Reshaping a minibinder against LptE

The surface covered by the binder in this study is a stretch of strand that runs into a loop, together with a second loop and the helix that follows it. It belongs to LptE, the LPS assembly lipoprotein of Niveibacterium. Every structure and outcome here comes from computer prediction, and none has been measured in an experiment.

Target sequence: MTLSRTIFALALSLLIGACGFHLRGAQPLPFQSIYLSVSAYSEAGAQLRRQIAANGTTRIVDKPEDAEVKLLIVGDAKEKVILSLDTKGRVREYELRQKIVFKVVDRGGREVIPATELNTKREMTFNDAQVLAKEQEEAQIYREMENDLVQRVLRRMSVAQWPLPDAPATQSAPAR

Starting binder, 64 residues: DAERELRRRPKAMAFIEKYKDTEPGAPEQLLLMVRQGATPYQLDQYVRLGDKFFERKAARAAAQ

The predicted pose of the binder on its target:
Amino acid sequence: MTLSRTIFALALSLLIGACGFHLRGAQPLPFQSIYLSVSAYSEAGAQLRRQIAANGTTRIVDKPEDAEVKLLIVGDAKEKVILSLDTKGRVREYELRQKIVFKVVDRGGREVIPATELNTKREMTFNDAQVLAKEQEEAQIYREMENDLVQRVLRRMSVAQWPLPDAPATQSAPAR
Amino acid sequence: DAERELRRRPKAMAFIEKYKDTEPGAPEQLLLMVRQGATPYQLDQYVRLGDKFFERKAARAAAQ
Repeated sequence: MTLSRTIFALALSLLIGACGFHLRGAQPLPFQSIYLSVSAYSEAGAQLRRQIAANGTTRIVDKPEDAEVKLLIVGDAKEKVILSLDTKGRVREYELRQKIVFKVVDRGGREVIPATELNTKREMTFNDAQVLAKEQEEAQIYREMENDLVQRVLRRMSVAQWPLPDAPATQSAPAR
Repeated sequence: DAERELRRRPKAMAFIEKYKDTEPGAPEQLLLMVRQGATPYQLDQYVRLGDKFFERKAARAAAQ
């Protein structure tokens, strides 16, 4: 009785600890300020702004010259690929793919994070009897994929080396 | 008109002519994709995959 309750309490405590690691929110960024090269009105831009604001440590600025670093989205591609057909040649499954390429640079254009490609994909069943419902499902899946990619960008930025080591301007020769 | 749009795409029309009598679902799928706003790239993808798919299906049937 008492021993069984002690074992159960210990097991429950371990489970709570494990969930804590998986439930961590956004990690703080090492930057004081950031400029985002993507529009605030785009889905990715809105998600980036929302998640950086939830972070609480980094100010988003409207002008690149006011930022310590710039997040540049240098590629963003979505692809919808036929995954399988039924026996009559109708599409049965699509694979939805999204690839982004991002980099982070300082004011001088030095790479804080070099150009980095991130990919995600999801499978979606298709049924020609429910075309409108499947279009809505597709839009929802792309929103989830974009959120995943944004979280991965933020995670990569959270572990970036900042500030960068100085590049001495006078290393070659002093003025004499 | 989706049917008029397909008539302006030689690869899609060649595919339809090849399969219209043996695999009528394939022309129907192409028409659906055009109605949904499929790009020329997506139609080309279907034509390529569909041709491979039906060739394998026919080969499998012949081997039985």

The binder meets the target through its third and fourth helices. Each mutant carries one or more swaps in the binder and is compared with the incumbent, the best design up to that point.

1. Problem: Binder Q45, in helix 4, packs against target V81 and I82 and hydrogen-bonds to the I82 backbone. What does Q45L do? Solution: The swap is predicted to be deleterious. Leucine keeps no lasting contact with the target. Its side chain cannot hydrogen-bond, so it may be a poor neighbour for the polar backbone of this strand.

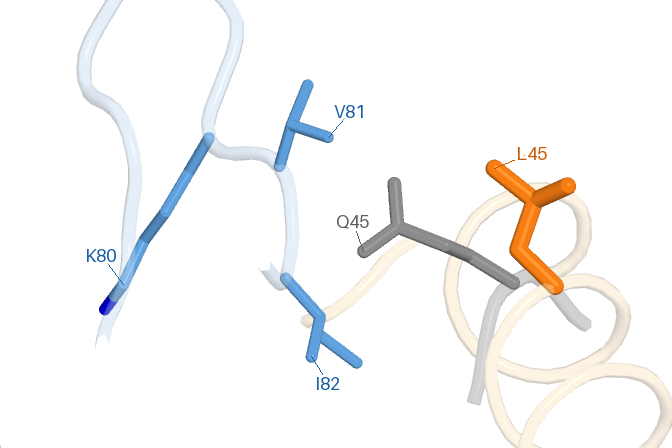
Q45L beside target K80, V81 and I82, with the old side chain in gray, the new one in orange and target residues in blue. Throughout, dashed lines are the polar contacts of just the one model drawn; the text goes by what most predictions agree on, which may be fewer bonds.

2. Problem: Binder L43 also lies in helix 4, but has no steady contact with the target. Does L43I matter? Solution: The prediction is neutral, and the incumbent stays. Isoleucine makes no steady contact either, and trading similar hydrophobic residues away from the interface probably disturbs little.

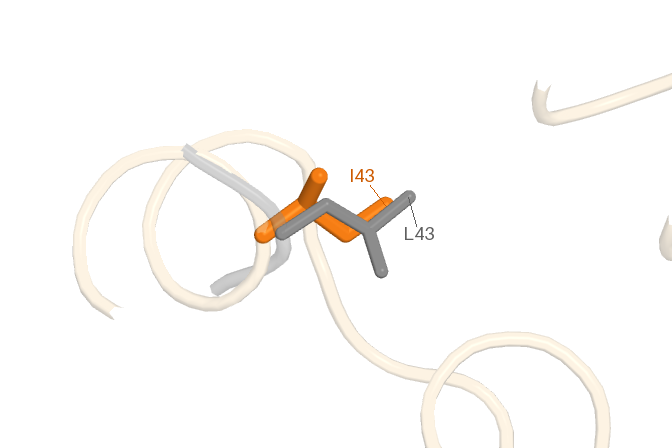
L43I, with no target residue near enough to draw.

3. Problem: Binder Q45 holds the strand at target V81 and I82, while F54 rests on loop residues K88 and G89. How does Q45N+F54W fare? Solution: This mutant is predicted to be harmful. N45 keeps the backbone bond to I82 but loses V81, and W54 only grazes the loop. Binder Q29 also lets go of target V91. A shorter amide or a bulkier ring could each shift the fit, and the two cannot be separated here.

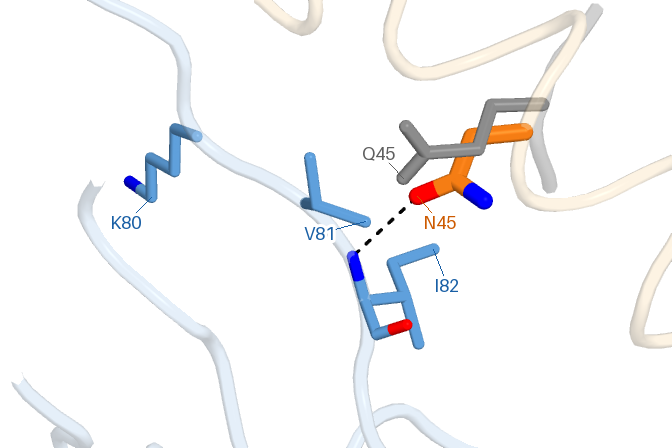
Q45N beside target K80, V81 and I82.

4. Problem: Binder E28, in helix 3, has no steady target contact, and G50, in helix 4, just brushes target L85. What follows from E28T+G50R? Solution: The pair is predicted to be strongly deleterious, and no reliable bound arrangement emerges. Arginine may not fit where glycine left room, and threonine is less favourable in a helix than glutamate, but both explanations are conjecture.

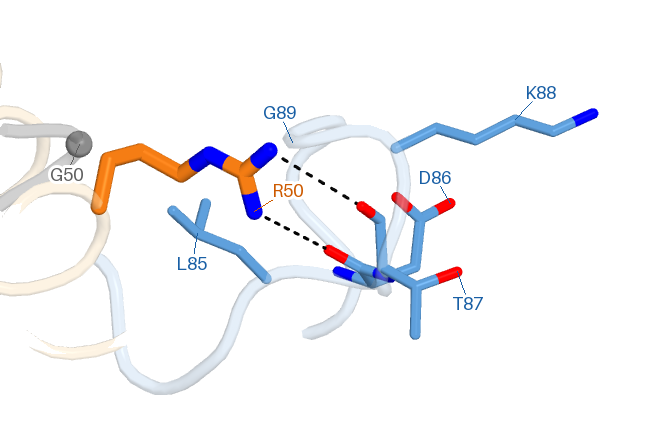
G50R beside the target stretch from L85 to G89.

5. Problem: Q45E replaces the binder amide that contacts target V81 and I82 with an acid of similar shape. What is the effect? Solution: It is predicted to be harmless, though no improvement. E45 has no steady target contact, so the lost hydrogen bond cannot by itself explain the leucine result. Perhaps a polar side chain is simply easier to accommodate here.

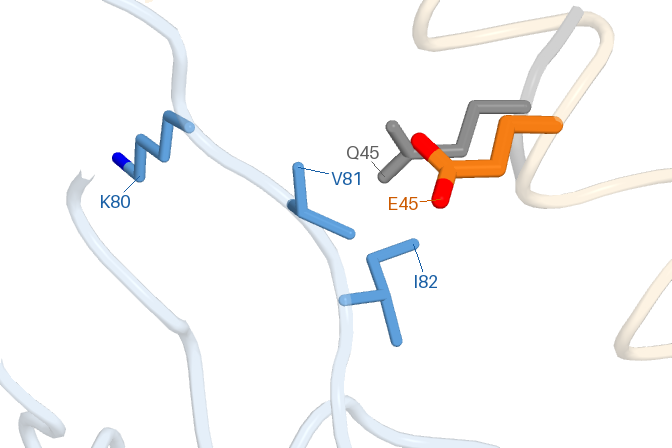
Q45E beside target K80, V81 and I82.

6. Problem: Binder E23 sits in a loop without steady target contact, and L49, in helix 4, packs against target I82. What about E23H+L49A? Solution: The predicted effect is very harmful. A49 still touches I82, and H23 skims target T87 and K88. Binder G25 and A26 gain backbone hydrogen bonds to K88, while Q45, Y46 and F53 each lose a packing contact. The binder may be shifting at the expense of helix 4, through either swap.

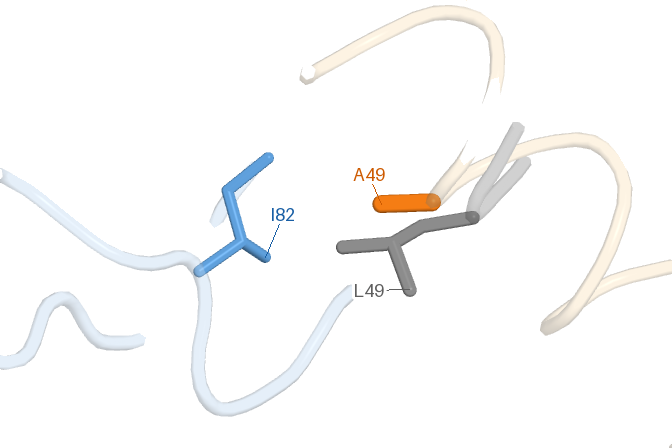
L49A beside target I82.

7. Problem: In helix 3, binder L32 lies against target F126 and D128, and Q36 against V131. How does L32P+Q36L compare? Solution: The mutant is predicted to be deleterious. L36 spreads over target F126, V131 and E135, but P32 makes only glancing contact with D128. Proline lacks the backbone NH that a helix needs and loses the contact with F126, making it a plausible but unproven culprit.

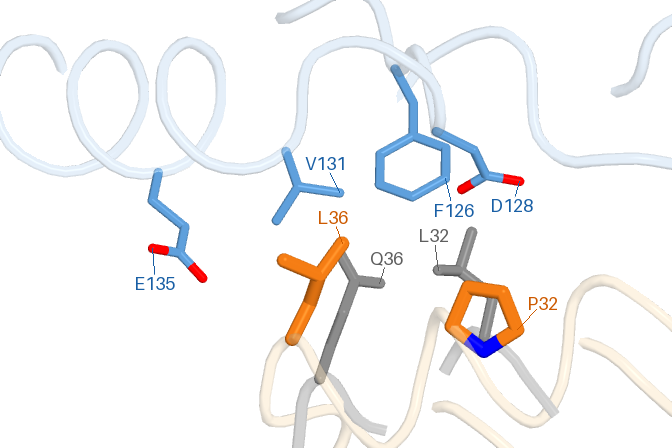
L32P+Q36L beside target F126, D128, V131 and E135.

8. Problem: Neither binder V34, in helix 3, nor R60, in helix 4, touches the target steadily. Does V34A+R60K change anything? Solution: These swaps are predicted to be neutral. Both positions remain off the interface, and binder Y46 trades packing on target G89 for V91. The incumbent is retained.

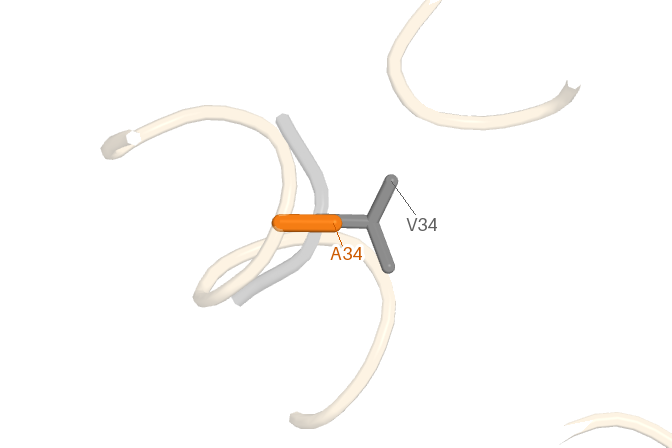
V34A, with no target residue close enough to show.

9. Problem: Q45Y puts an aromatic ring where the binder's glutamine meets target V81 and I82. What happens? Solution: A neutral result is predicted, so glutamine stays. Y45 packs on I82 without the backbone bond. Like glutamine and glutamate, tyrosine has a polar tip, which may be why it is tolerated better than leucine.

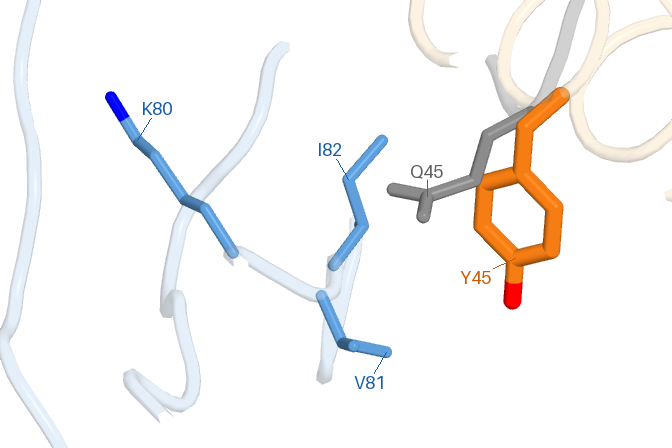
Q45Y beside target K80, V81 and I82.

10. Problem: L49V shortens the binder side chain that packs against target I82. What does that do? Solution: The swap is predicted to be beneficial, and this mutant becomes the incumbent. V49 packs against target L85 instead. Binder Q45 adds a hydrogen bond to the K80 backbone, and Y46 reaches V91. Valine probably lets helix 4 settle more snugly while still supplying hydrophobic surface, although the earlier alanine mutant cautions against assuming that smaller is always better.

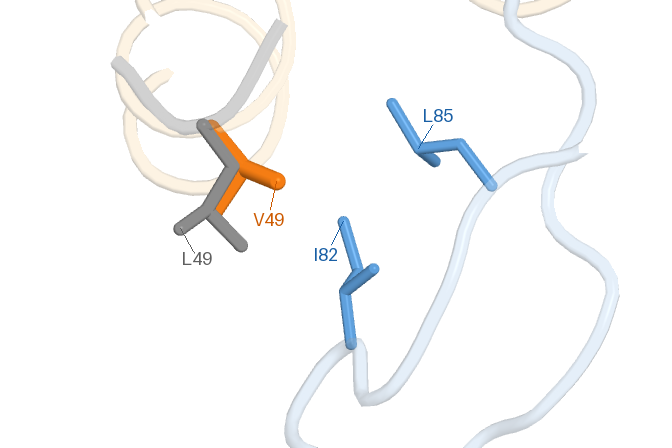
L49V beside target I82 and L85.

11. Problem: Binder A26, in helix 3, lightly touches target K88, and Q36 packs on V131. What comes of A26G+Q36M? Solution: The combination is predicted to be neutral and is not kept. G26 still just brushes K88, and M36 meets only V131, so the new side chains do much the same work as the old.

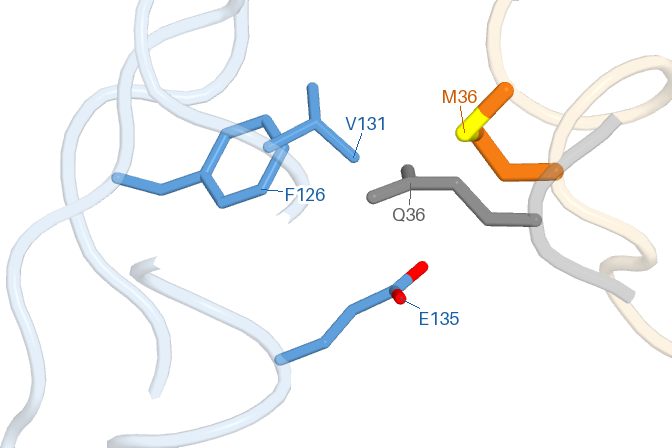
Q36M beside target F126, V131 and E135.

12. Problem: Binder Q29, in helix 3, packs against target R90 and V91 and hydrogen-bonds to the V91 backbone. How does Q29R fare? Solution: It is predicted to be severely deleterious. R29 forms a salt bridge with target D128 but abandons R90 and V91. Binder L32 loses F126, Q36 loses V131, and F54 loses K88. The long, charged side chain seems to unseat the binder, and one salt bridge does not make up for that.

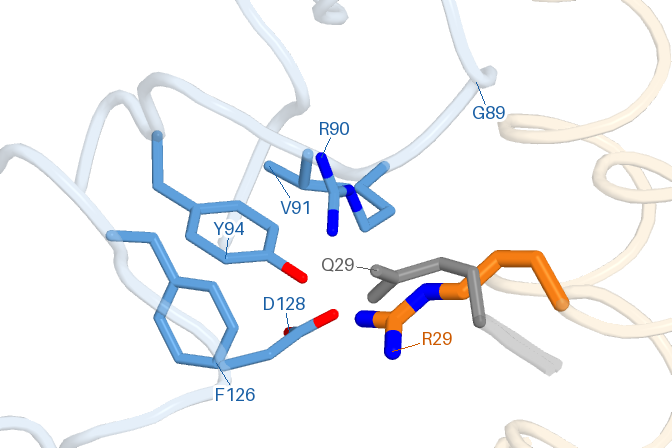
Q29R among target G89, R90, V91, Y94, F126 and D128.

13. Problem: Binder Q36 touches target V131, and T39, in the loop between helices 3 and 4, has no steady contact. What is the effect of Q36M+T39P? Solution: Together they are predicted to be helpful, and both enter the incumbent. M36 now covers target F126, V131 and E135, while P39 stays off the target. Binder Y41 moves its hydrogen bond from E79 to the K80 backbone, and Q42 packs on K80. Since Q36M brought no gain alongside A26G, proline may help by stiffening the loop and positioning its neighbours, but it is not tested alone.

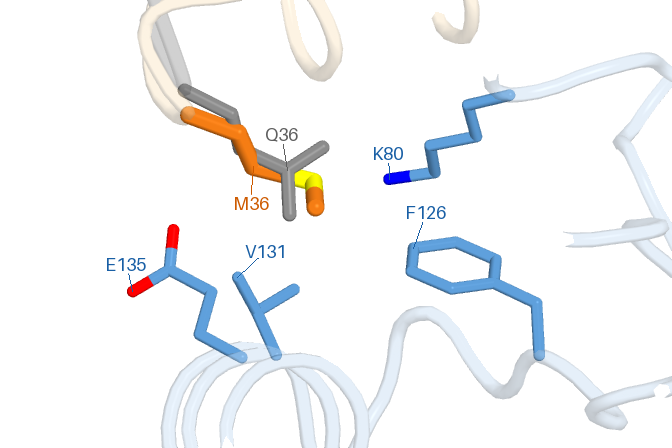
Q36M with target K80, F126, V131 and E135.

14. Problem: Binder M36 covers target F126, V131 and E135, and Y41, in helix 4, packs on E79 and bonds to the K80 backbone. What does M36L+Y41L do? Solution: The prediction is strongly harmful, with no dependable placement of the binder on the target. Leucine cannot supply tyrosine's hydrogen bond, and it is less flexible than methionine. Either change might matter, and there are no trustworthy contacts to decide between them.

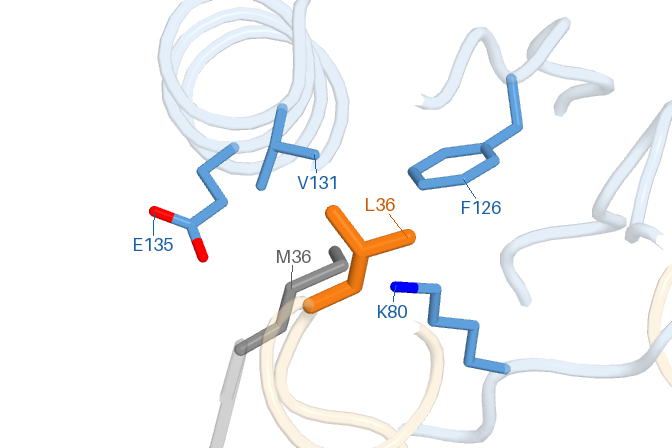
M36L, overlaid on the earlier design's pose, with target K80, F126, V131 and E135.

15. Problem: Binder L32 now packs against target F126 and V131, and F54 against K88 and G89. How does L32M+F54I turn out? Solution: This pair is predicted to be highly deleterious. M32 keeps F126 and exchanges V131 for D128, but I54 has no steady contact, and binder Q29 loses its bond to the V91 backbone. Isoleucine may be unable to cover the loop as a flat ring does, though methionine could share the blame.

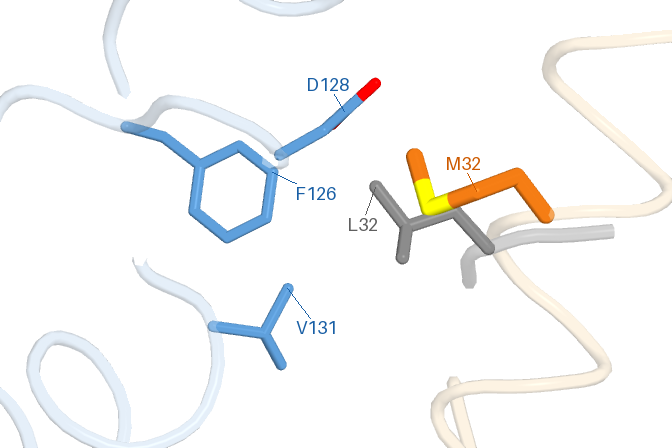
L32M beside target F126, D128 and V131.

16. Problem: Binder Q29 engages target R90 and V91. Y46, in helix 4, packs on I82, L85, G89 and V91 and bonds to the G89 backbone. What about Q29F+Y46H? Solution: A harmful effect is predicted. F29 touches R90, V91, F126 and D128 but cannot bond to the V91 backbone. H46 keeps the G89 bond yet packs only on I82. The wider reach at position 29 apparently does not offset what the two positions give up.

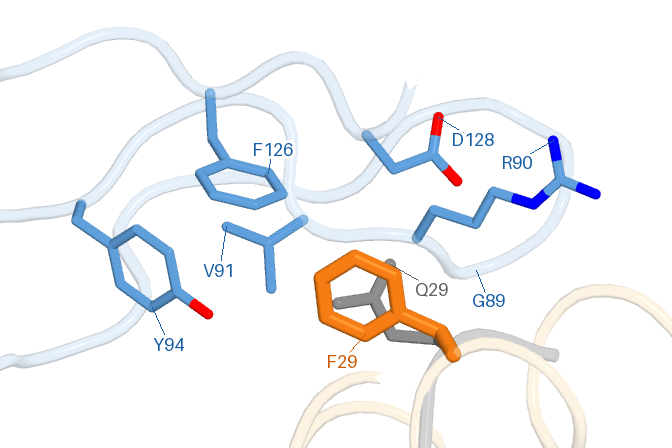
Q29F among target G89, R90, V91, Y94, F126 and D128.

17. Problem: Binder A26 grazes target K88, and D44, in helix 4, has no steady target contact. What results from A26G+D44E? Solution: The mutant is predicted to be beneficial and replaces the incumbent. Neither position gains a contact. Binder F53 picks up target G89 while L32 and Y46 lose some packing, so the contacts do not explain the gain. Glutamate generally suits helices better than aspartate, which may contribute, but neither swap is isolated.

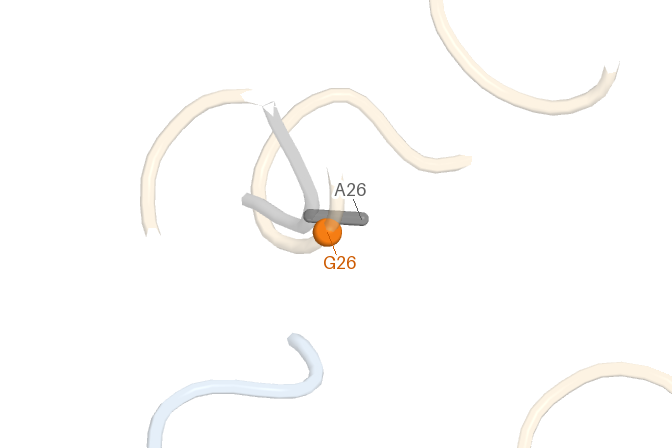
A26G, with no target residue within drawing range.

18. Problem: F54H changes the binder ring that rests on target K88 and G89 to a smaller, more polar one. What is the consequence? Solution: The swap is predicted to be deleterious. H54 has no steady contact, and binder K57 loses its hydrogen bond to the T87 backbone, although F53 gains K88. With the tryptophan and isoleucine mutants, this suggests that phenylalanine's size and flat, nonpolar face suit the loop.

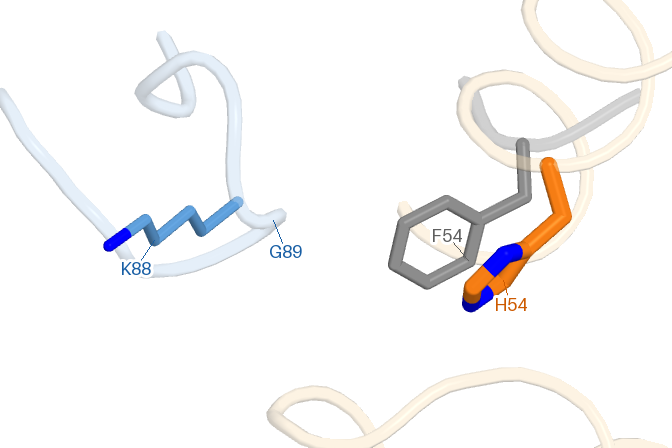
F54H beside target K88 and G89.

The best design overall is the mutant from trial 17. It carries A26G+Q36M+T39P+D44E+L49V and is predicted to be far better than the start, with a confidently modelled interface.

Final binder: DAERELRRRPKAMAFIEKYKDTEPGGPEQLLLMVRMGAPPYQLEQYVRVGDKFFERKAARAAAQ

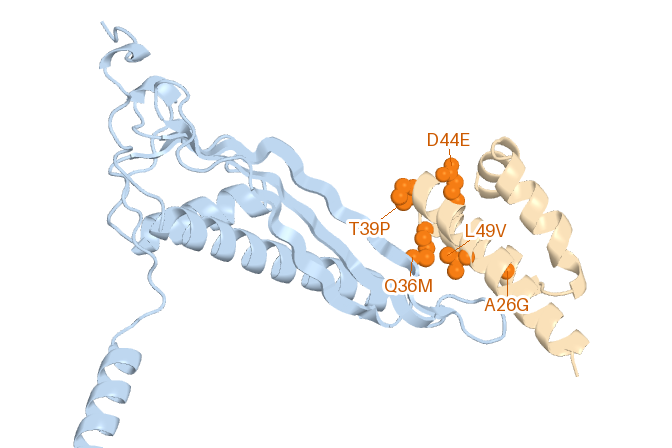
The final complex, with the target in pale blue, the binder in pale orange and side chains that differ from the start as orange spheres.

What does this target want from a binder? The predictions favor side chains that hydrogen-bond to its backbone, flanked by well-fitted hydrophobic packing. Binder Q29 bonds to target V91, Y41 to K80, Q45 to K80 and I82, Y46 to G89, and K57 to T87. Glutamine is favored at 29, whereas 45 tolerates other side chains with polar tips. The tyrosines look worth keeping, though each is replaced only in a double mutant.

For packing, the models favor a compact valine at binder position 49 against target L85, and phenylalanines at 53 and 54 over the stretch from L85 to G89. L32 and M36 cover the hydrophobic patch at target F126 and V131, with M36 favored in company with P39. Binder E28 also forms a salt bridge with target R90 in the final model.

The predictions argue against arginine at binder position 29, leucine at 45 and histidine at 54. On the weaker evidence of paired swaps, they also discourage proline at 32, leucine at 41, alanine at 49, a bulky residue at 50, and tryptophan or isoleucine at 54. A new contact is no guarantee of better predicted binding when it displaces those already in place.